The target was a YdhG-like domain-containing protein from Bacillales, possibly a single domain of the full protein. The site lay mainly on a helical stretch near its C terminus, and the binder was a 122-residue nanobody (VHH).

Target sequence: MHPVKDPQVDEFIERLENPVQDIVSELRTLVFEAYPEMDEGFKWDKPSYAKEGLVCYMQTAKGHVNFGFYRGAELRDESNLLEGDGKKMRHVRLNRTDEIKSDELKLLIWDAVELNRK

Starting nanobody: QVQLQESGGGLVQPGGSLRLSCSASGSISSDAYFGWYRQALGKQRELVANIAPSGSAYYIDSVKGRFTISRDNAKNMVYLQMNSLKPEDTAVYFCNAGQRLPSTGGRAYEYWGQGTQVTVSS

A model of the two together, with the target as the first chain:
């Protein structure tokens, strides 16, 4: 199965400066490694991912990326990666690519998709 | 109170197969997740596989295509079929059961078994 990448996300990534560009690029790869059939889009000025409902997004800032989960408050967070105090959304704050915990993030992505299948 | 008990571990040659079983006693929600974790000597415990109430399964890359997690809710059993075993699969394998809780940085309920040793050696 080949991922279907959104050209708007391609253009968004091209405009980013490092380290943010590298972080977003690696997270994008990770999302599709976790779920090759993930629906990628560009919503609310950021890369956004859905499968049977909203899953995750990449919120960029100067010098970091928040890898967010729309239903983060309902996720099992076995590695205690999620931050935030909103009603539903949670995120993992990433300042460098070596902070990306691939297996743990893939589990969160999988769990978020399963949450939508309820 | 939930208790989990693993069985089926043992010594096996490289390329061999083992089937681990996990029996769950007590009240477990029908929406619980089950998982298998492993801990090699001197290493941190790592996820191997997880199975959702829907029957959907997640595997770490190093075991994809070789291991299969399954559940039998009628018997309160969870299984891990391990094929094409390699020496790096040597570890104590733990069964886990958990449920989601709505919380900020909180915890699901988690129950752990005592573990069963798997040794892959020529």
């Amino acid at each position: 199965m080949h991922p279907v990448k959104d050209p708007q996300v391609d253009e968004f990534i091209e405009r980013l400066e490092n380290p943010v560009q590298d972080i977003v690029s690696e997270l994008r790869t990770l999302v599709f490694e976790a779920y090759p059939e993930m629906d990628e889009g560009f919503k609310w000025d950021k890369p956004s991912y859905a499968k049977e409902g909203l899953v995750c997004y990449m919120q960029t800032a100067k010098g970091h990326v928040n890898f967010g989960f729309y239903r983060g408050a309902e996720l099992r967070d076995e590695s205690n990666l999620l931050e935030g105090d909103g009603k539903k959304m949670r995120h993992v704050r990433l300042n460098r690519t070596d902070e990306i915990k691939s297996d743990e993030l893939k589990l969160l992505i999988w769990d978020a998709v399963e949450l939508n299948r309820k | 109170q939930v208790q989990l008990q693993e069985s089926g571990g043992g010594l096996v040659q490289p390329g061999g197969s083992l089937r681990l079983s996990c029996s769950a006693s007590g009240s477990i929600s029908s929406d619980a997740y089950f998982g298998w974790y492993r801990q090699a000597l001197g290493k941190q415990r790592e996820l191997v596989a997880n199975i959702a109430p829907s029957g959907s399964a997640y595997y770490i890359d190093s075991v994809k295509g070789r291991f299969t997690i399954s559940r039998d809710n009628a018997k309160n059993m969870v299984y891990l079929q391990m094929n094409s075993l390699k020496p790096e699969d040597t570890a104590v394998y733990f069964c886990n059961a958990g449920q989601r809780l709505p919380s900020t940085g909180g915890r699901a309920y988690e129950y752990w078994g005592q573990g069963t040793q798997v040794t892959v050696s020529s």

The target's helix offered Asp103, Lys106, Leu107, Trp110, Asp111, Glu114 and Leu115, with Glu74, Arg76 and Glu78 alongside. The starting binder met the helix with CDR2, Tyr33 of CDR1 and several framework residues, while its CDR3 residue Arg100 spanned the helix and the adjoining segment. Numbering is sequential along each chain and follows no antibody scheme.

All structures and outcomes here were computed: a prediction model's interface score, not an experiment, judged each candidate. Every candidate was made by editing the baseline, the best design up to that point, and was compared with it.

The first candidate, Tyr33→His + Arg100→Lys, ranked lower than the starting design. The binder's Tyr33 had packed on the target's Trp110 and hydrogen-bonded to Asp111. Arg100 had formed a salt bridge with that same aspartate and rested against Glu74, Arg76 and Leu115. The candidate could not be placed reliably on the target. Histidine has a smaller ring and lysine lacks arginine's flat guanidinium group, so either could have been responsible.

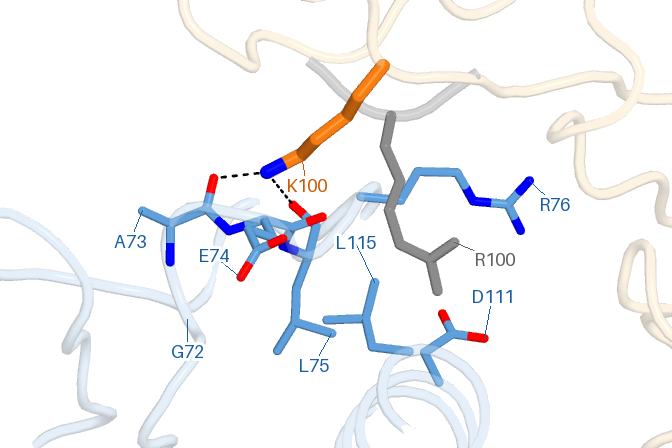
Arg100→Lys near the target's Glu74, Arg76, Asp111 and Leu115, with the old side chain gray, the new one orange and target residues blue. Dashes in these pictures mark polar contacts in a single prediction; the text follows the consensus of the predictions, so the two can differ.

Ala57→Met + Arg107→Asn was predicted to be tolerated, with about the same rank, and the baseline stayed. Position 57 in CDR2 only grazed the target's Trp110 with either side chain, and position 107 in CDR3 had no lasting contact before or after. Both seemed too peripheral for these edits to matter.

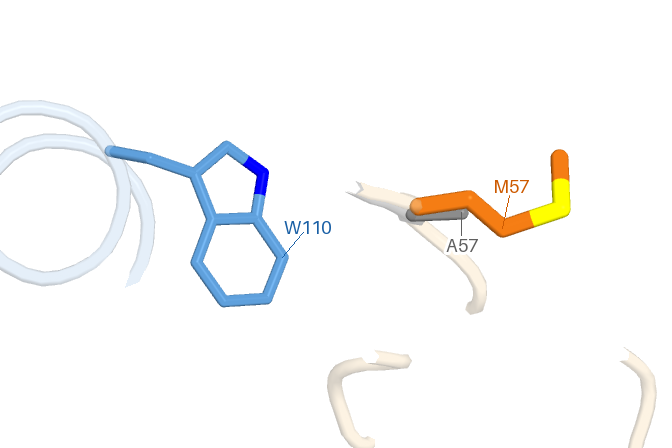
Ala57→Met beside the target's Trp110.

Ser56→Arg + Pro102→Ala was computed to be unfavorable, and no dependable pose emerged. Ser56 in CDR2 had hydrogen-bonded to both Trp110 and Glu114 of the target, whereas the binder's Pro102 in CDR3 had no stable partner. Arginine could in principle pair with glutamate, but was perhaps too long for the serine's place. An effect of losing proline on the shape of CDR3 could not be excluded.

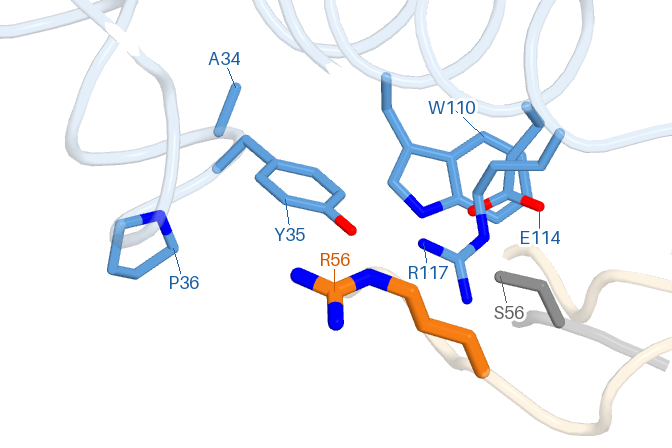
Ser56→Arg with the target's Trp110, Glu114 and Arg117.

The single edit Arg100→Phe was predicted to be damaging. It left the binding position uncertain and removed the charge that had paired with the target's Asp111. A phenyl ring can pack against leucine but offers an acidic neighbor no hydrogen-bond donor, which suggested that bulk alone was not enough here.

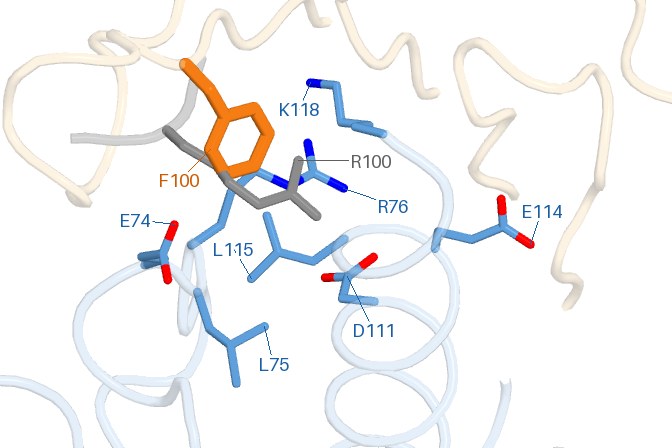
Arg100→Phe among the target's Glu74, Arg76, Asp111 and Leu115.

With Ser56→Asp + Tyr58→Ser, the candidate was expected to be a weaker binder. Tyr58 in CDR2 had lain across the target's Lys106, Leu107 and Trp110, a surface that serine is too small to cover. Aspartate at 56 would also bring a negative charge toward the target's Glu114. Both were plausible costs, but the predicted pose was too uncertain to tell them apart.

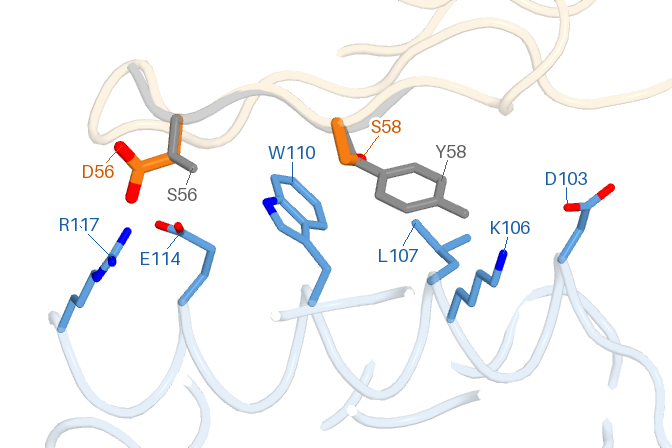
Tyr58→Ser and Ser56→Asp laid onto the earlier design's pose, with the target's Lys106, Leu107, Trp110 and Glu114.

Ala57→Leu + Arg107→Lys ranked higher and became the baseline. Leu57 still only brushed the target's Trp110, and the binder's Lys107 lightly touched Ala73, Glu74 and Leu75, where arginine had made no steady contact. Elsewhere, the binder's Ser56 gained packing on Trp110 and Asp61 gained a backbone hydrogen bond to the target's Asp103. The benefit may therefore have been indirect, and neither edit could be credited alone.

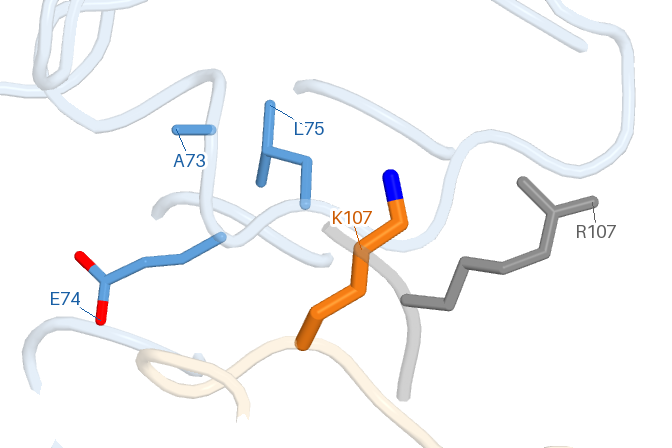
Arg107→Lys near the target's Ala73, Glu74 and Leu75, with the old binder laid onto the new pose.

Ser54→Asn + Leu57→Ala was far inferior by the score, and the model could not settle on a pose. Ser54 in CDR2 had hydrogen-bonded to the target's Glu114, while Leu57 had hardly reached Trp110. Asparagine can also donate hydrogen bonds, but its greater length and different geometry may have suited the spot poorly. The simultaneous return to Ala57 left that reading tentative.

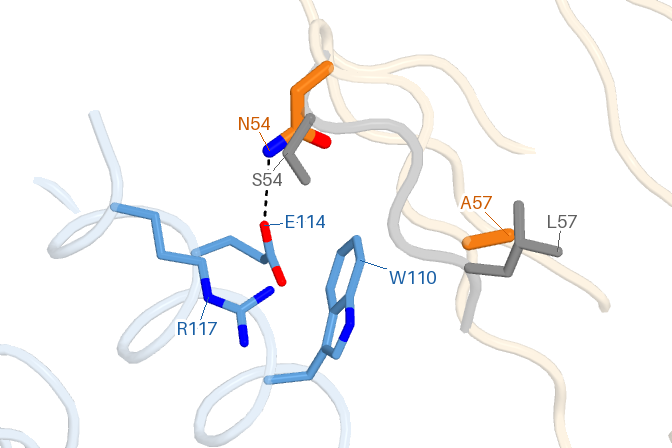
Ser54→Asn and Leu57→Ala with the target's Trp110, Glu114 and Arg117.

Ser56→Arg + Leu57→Asn ranked far lower, again without a trustworthy pose. In the baseline, Ser56 both packed on the target's Trp110 and hydrogen-bonded to it and Glu114, while Leu57 made only a glancing contact. Arginine at 56 had now accompanied a loss with two different partner edits, which pointed toward crowding there without proving it.

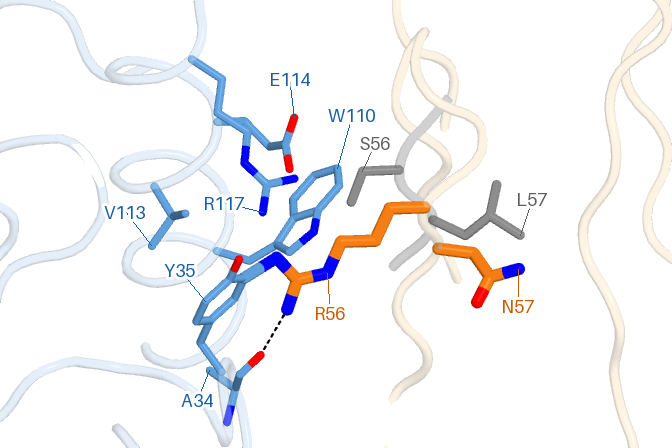
Ser56→Arg and Leu57→Asn with the target's Trp110, Glu114 and Arg117.

Ser30→Asp + Leu57→Ala was computed to be about neutral and was not kept. Position 30 in CDR1 had no persistent contact in either form, and Ala57 skimmed the target's Trp110 as leucine had. The binder lost Ser56's packing on Trp110 and the hydrogen bonds from Tyr58 and Asp61 to the target's Asp103, at no clear cost. Since Ala57 was tolerated here, Asn54 looked the likelier cause of the earlier large drop.

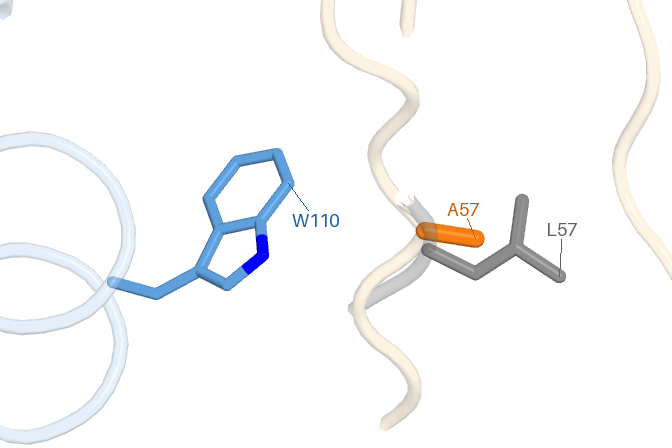
Leu57→Ala next to the target's Trp110.

Arg100→Asn + Gly106→Lys, both in CDR3, gave a candidate expected to be a weaker binder, with no reliable placement. The baseline's Arg100 had bridged to the target's Asp111, packed on Leu115 and hydrogen-bonded to the backbone of Glu74. Short, neutral asparagine was unlikely to do all of that. The binder's Gly106 had scarcely touched Glu74, though losing its flexibility could also have altered the loop.

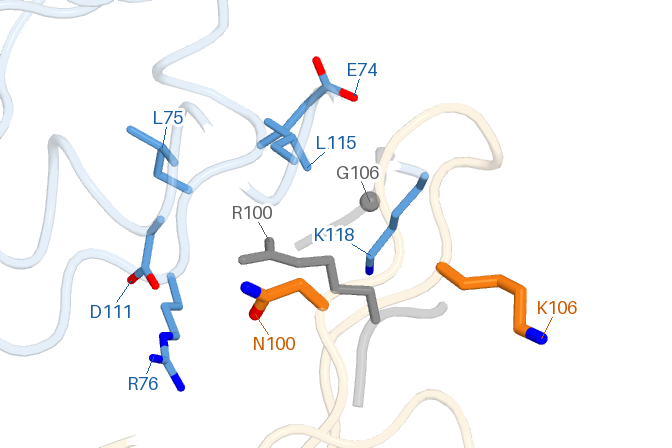
Arg100→Asn and Gly106→Lys with the target's Glu74, Arg76, Asp111 and Leu115.

Ala52→Gly was inferior by the score. The methyl group of this CDR2 alanine had packed against the target's Trp110 and Glu114, and without it the pose became doubtful. Glycine probably left a small gap, and may also have loosened the loop carrying Ser54 and Ser56.

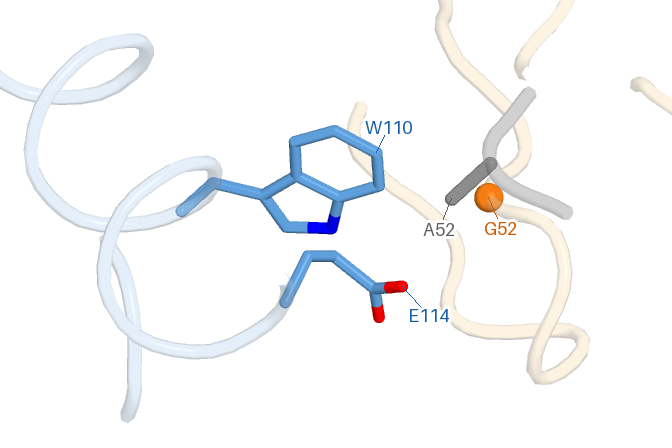
Ala52→Gly against the target's Trp110 and Glu114.

Tyr58→Phe was predicted to be highly advantageous and was carried forward in the new baseline. The ring still packed on the target's Lys106, Leu107 and Trp110, but a hydrogen bond to the backbone of Asp103 was gone. Burying a hydroxyl means stripping away its water, and that bond may not have repaid the cost in such nonpolar surroundings. This was an inference, as no new contact explained the size of the gain.

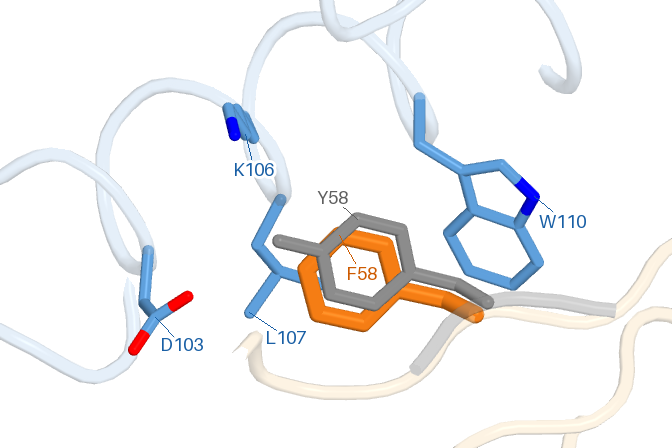
Tyr58→Phe with the target's Asp103, Lys106, Leu107 and Trp110.

Ala52→Val + Ser56→Phe was computed to be unfavorable, and the binder shifted. Val52 kept contact with the target's Trp110 but not Glu114, while Phe56 gave up serine's hydrogen bonds and packed on Lys106 and Leu107. The binder's Tyr33 and Asn50 came off Trp110, and its Leu47 moved from the target's Leu107 to Glu78. New links from the binder's Asp31 and Tyr33 to the target's Arg117 and Arg76, respectively, did not make up for this. The added bulk apparently did not fit the original arrangement.

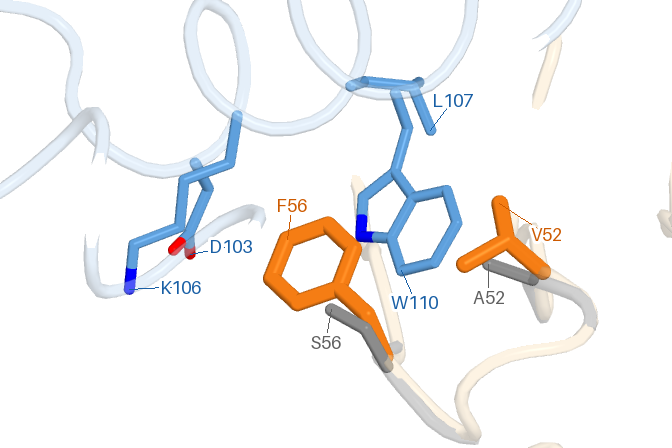
Ser56→Phe and Ala52→Val with the target's Lys106, Leu107 and Trp110, the old binder laid onto the new pose.

Thr104→Phe in CDR3 ranked about level with the baseline and was not adopted. Threonine had made no steady contact, but phenylalanine packed on the target's Asp103 and Glu104 in a shifted pose. The binder's Leu101 and Pro102 now met Asp111 and Trp110, and its Asp61 hydrogen-bonded to the target's Ser102. In exchange, Arg100 lost its salt bridge to Asp111 and its packing on Leu115, and the binder's Tyr37 lost its hydrogen bond to Glu78. Gains and losses seemed to cancel.

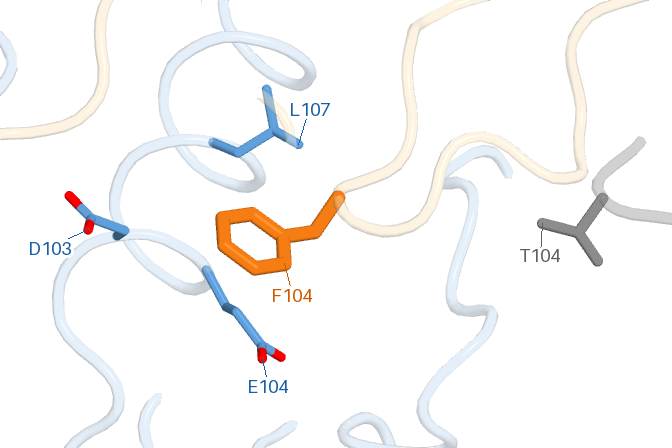
Thr104→Phe with the target's Asp103, Glu104 and Leu107, the old binder laid onto the new pose.

Ala52→Ser was predicted to be damaging. Serine kept the packing on the target's Trp110 and Glu114 and added a hydrogen bond to Glu114, as did the backbone of the binder's Ser54. The binder's Arg100 also moved clear of the target's like-charged Lys118. However, Ser56 lost its own bond to Glu114. The extra hydroxyl may have disturbed a better network, in a pocket that suited a plain methyl group.

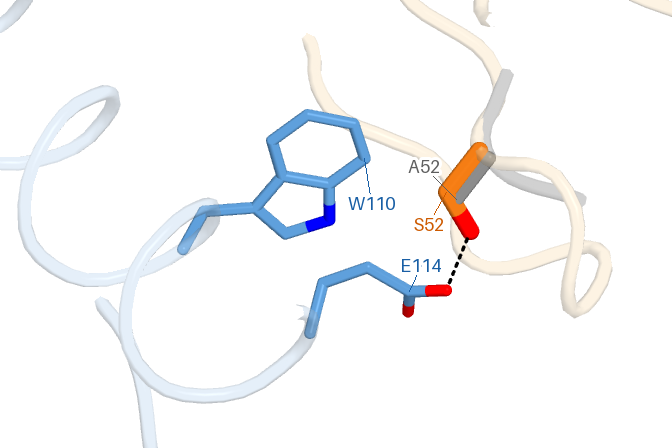
Ala52→Ser beside the target's Trp110 and Glu114.

Leu57→Ala + Glu110→Asp was superior by the score and became the baseline. Position 57 still just grazed the target's Trp110, and the binder's Asp110 in CDR3 touched Arg76 only lightly, as glutamate had. These contacts did not explain the gain. The earlier neutral result involving Ala57 hinted at the shorter acid, but that edit was never tested alone.

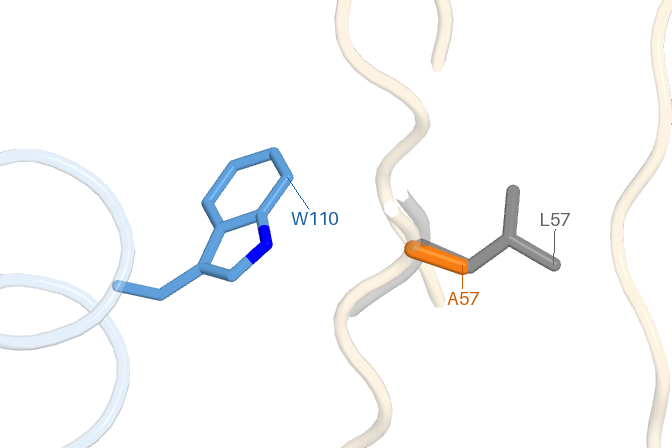
Leu57→Ala at the target's Trp110.

That candidate was the best overall. It differed from the start by Tyr58→Phe + Arg107→Lys + Glu110→Asp, ranked far higher and had a confidently predicted interface.

Final nanobody: QVQLQESGGGLVQPGGSLRLSCSASGSISSDAYFGWYRQALGKQRELVANIAPSGSAFYIDSVKGRFTISRDNAKNMVYLQMNSLKPEDTAVYFCNAGQRLPSTGGKAYDYWGQGTQVTVSS

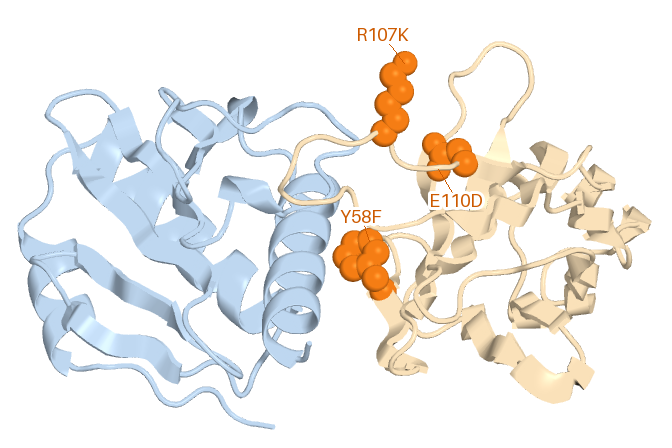
The whole final complex, with the target pale blue, the binder pale orange and the side chains that differ from the start as orange spheres.

Taken together, the predictions favored a binder built around the target's Trp110, enclosed by Tyr33, Asn50, Ala52, Ser56 and Phe58. The clearest gain came from an aromatic ring without a hydroxyl at 58, covering the target's Lys106, Leu107 and Trp110. Alanine was preferred at 52 over both glycine and serine. Small hydroxyl side chains at 54 and 56 suited the target's Glu114, although their replacements were only tested in pairs. At 100, the favored residue was arginine, long and positive enough to pair with the target's Asp111 while packing on Leu115.

The binder's framework supported this core, with Tyr37 on the target's Glu78, Leu47 on Leu107, Ile60 on Asp103 and Asp61 paired with Lys106, though none of these was varied. Binder positions 30, 57 and 107 appeared more forgiving, and Lys107 and Asp110 were retained without individual proof of benefit. The predictions argued against adding bulk or charge to the tight CDR2 patch at 52, 54 and 56, against replacing Arg100, and against assuming that an extra hydrogen bond would improve a design.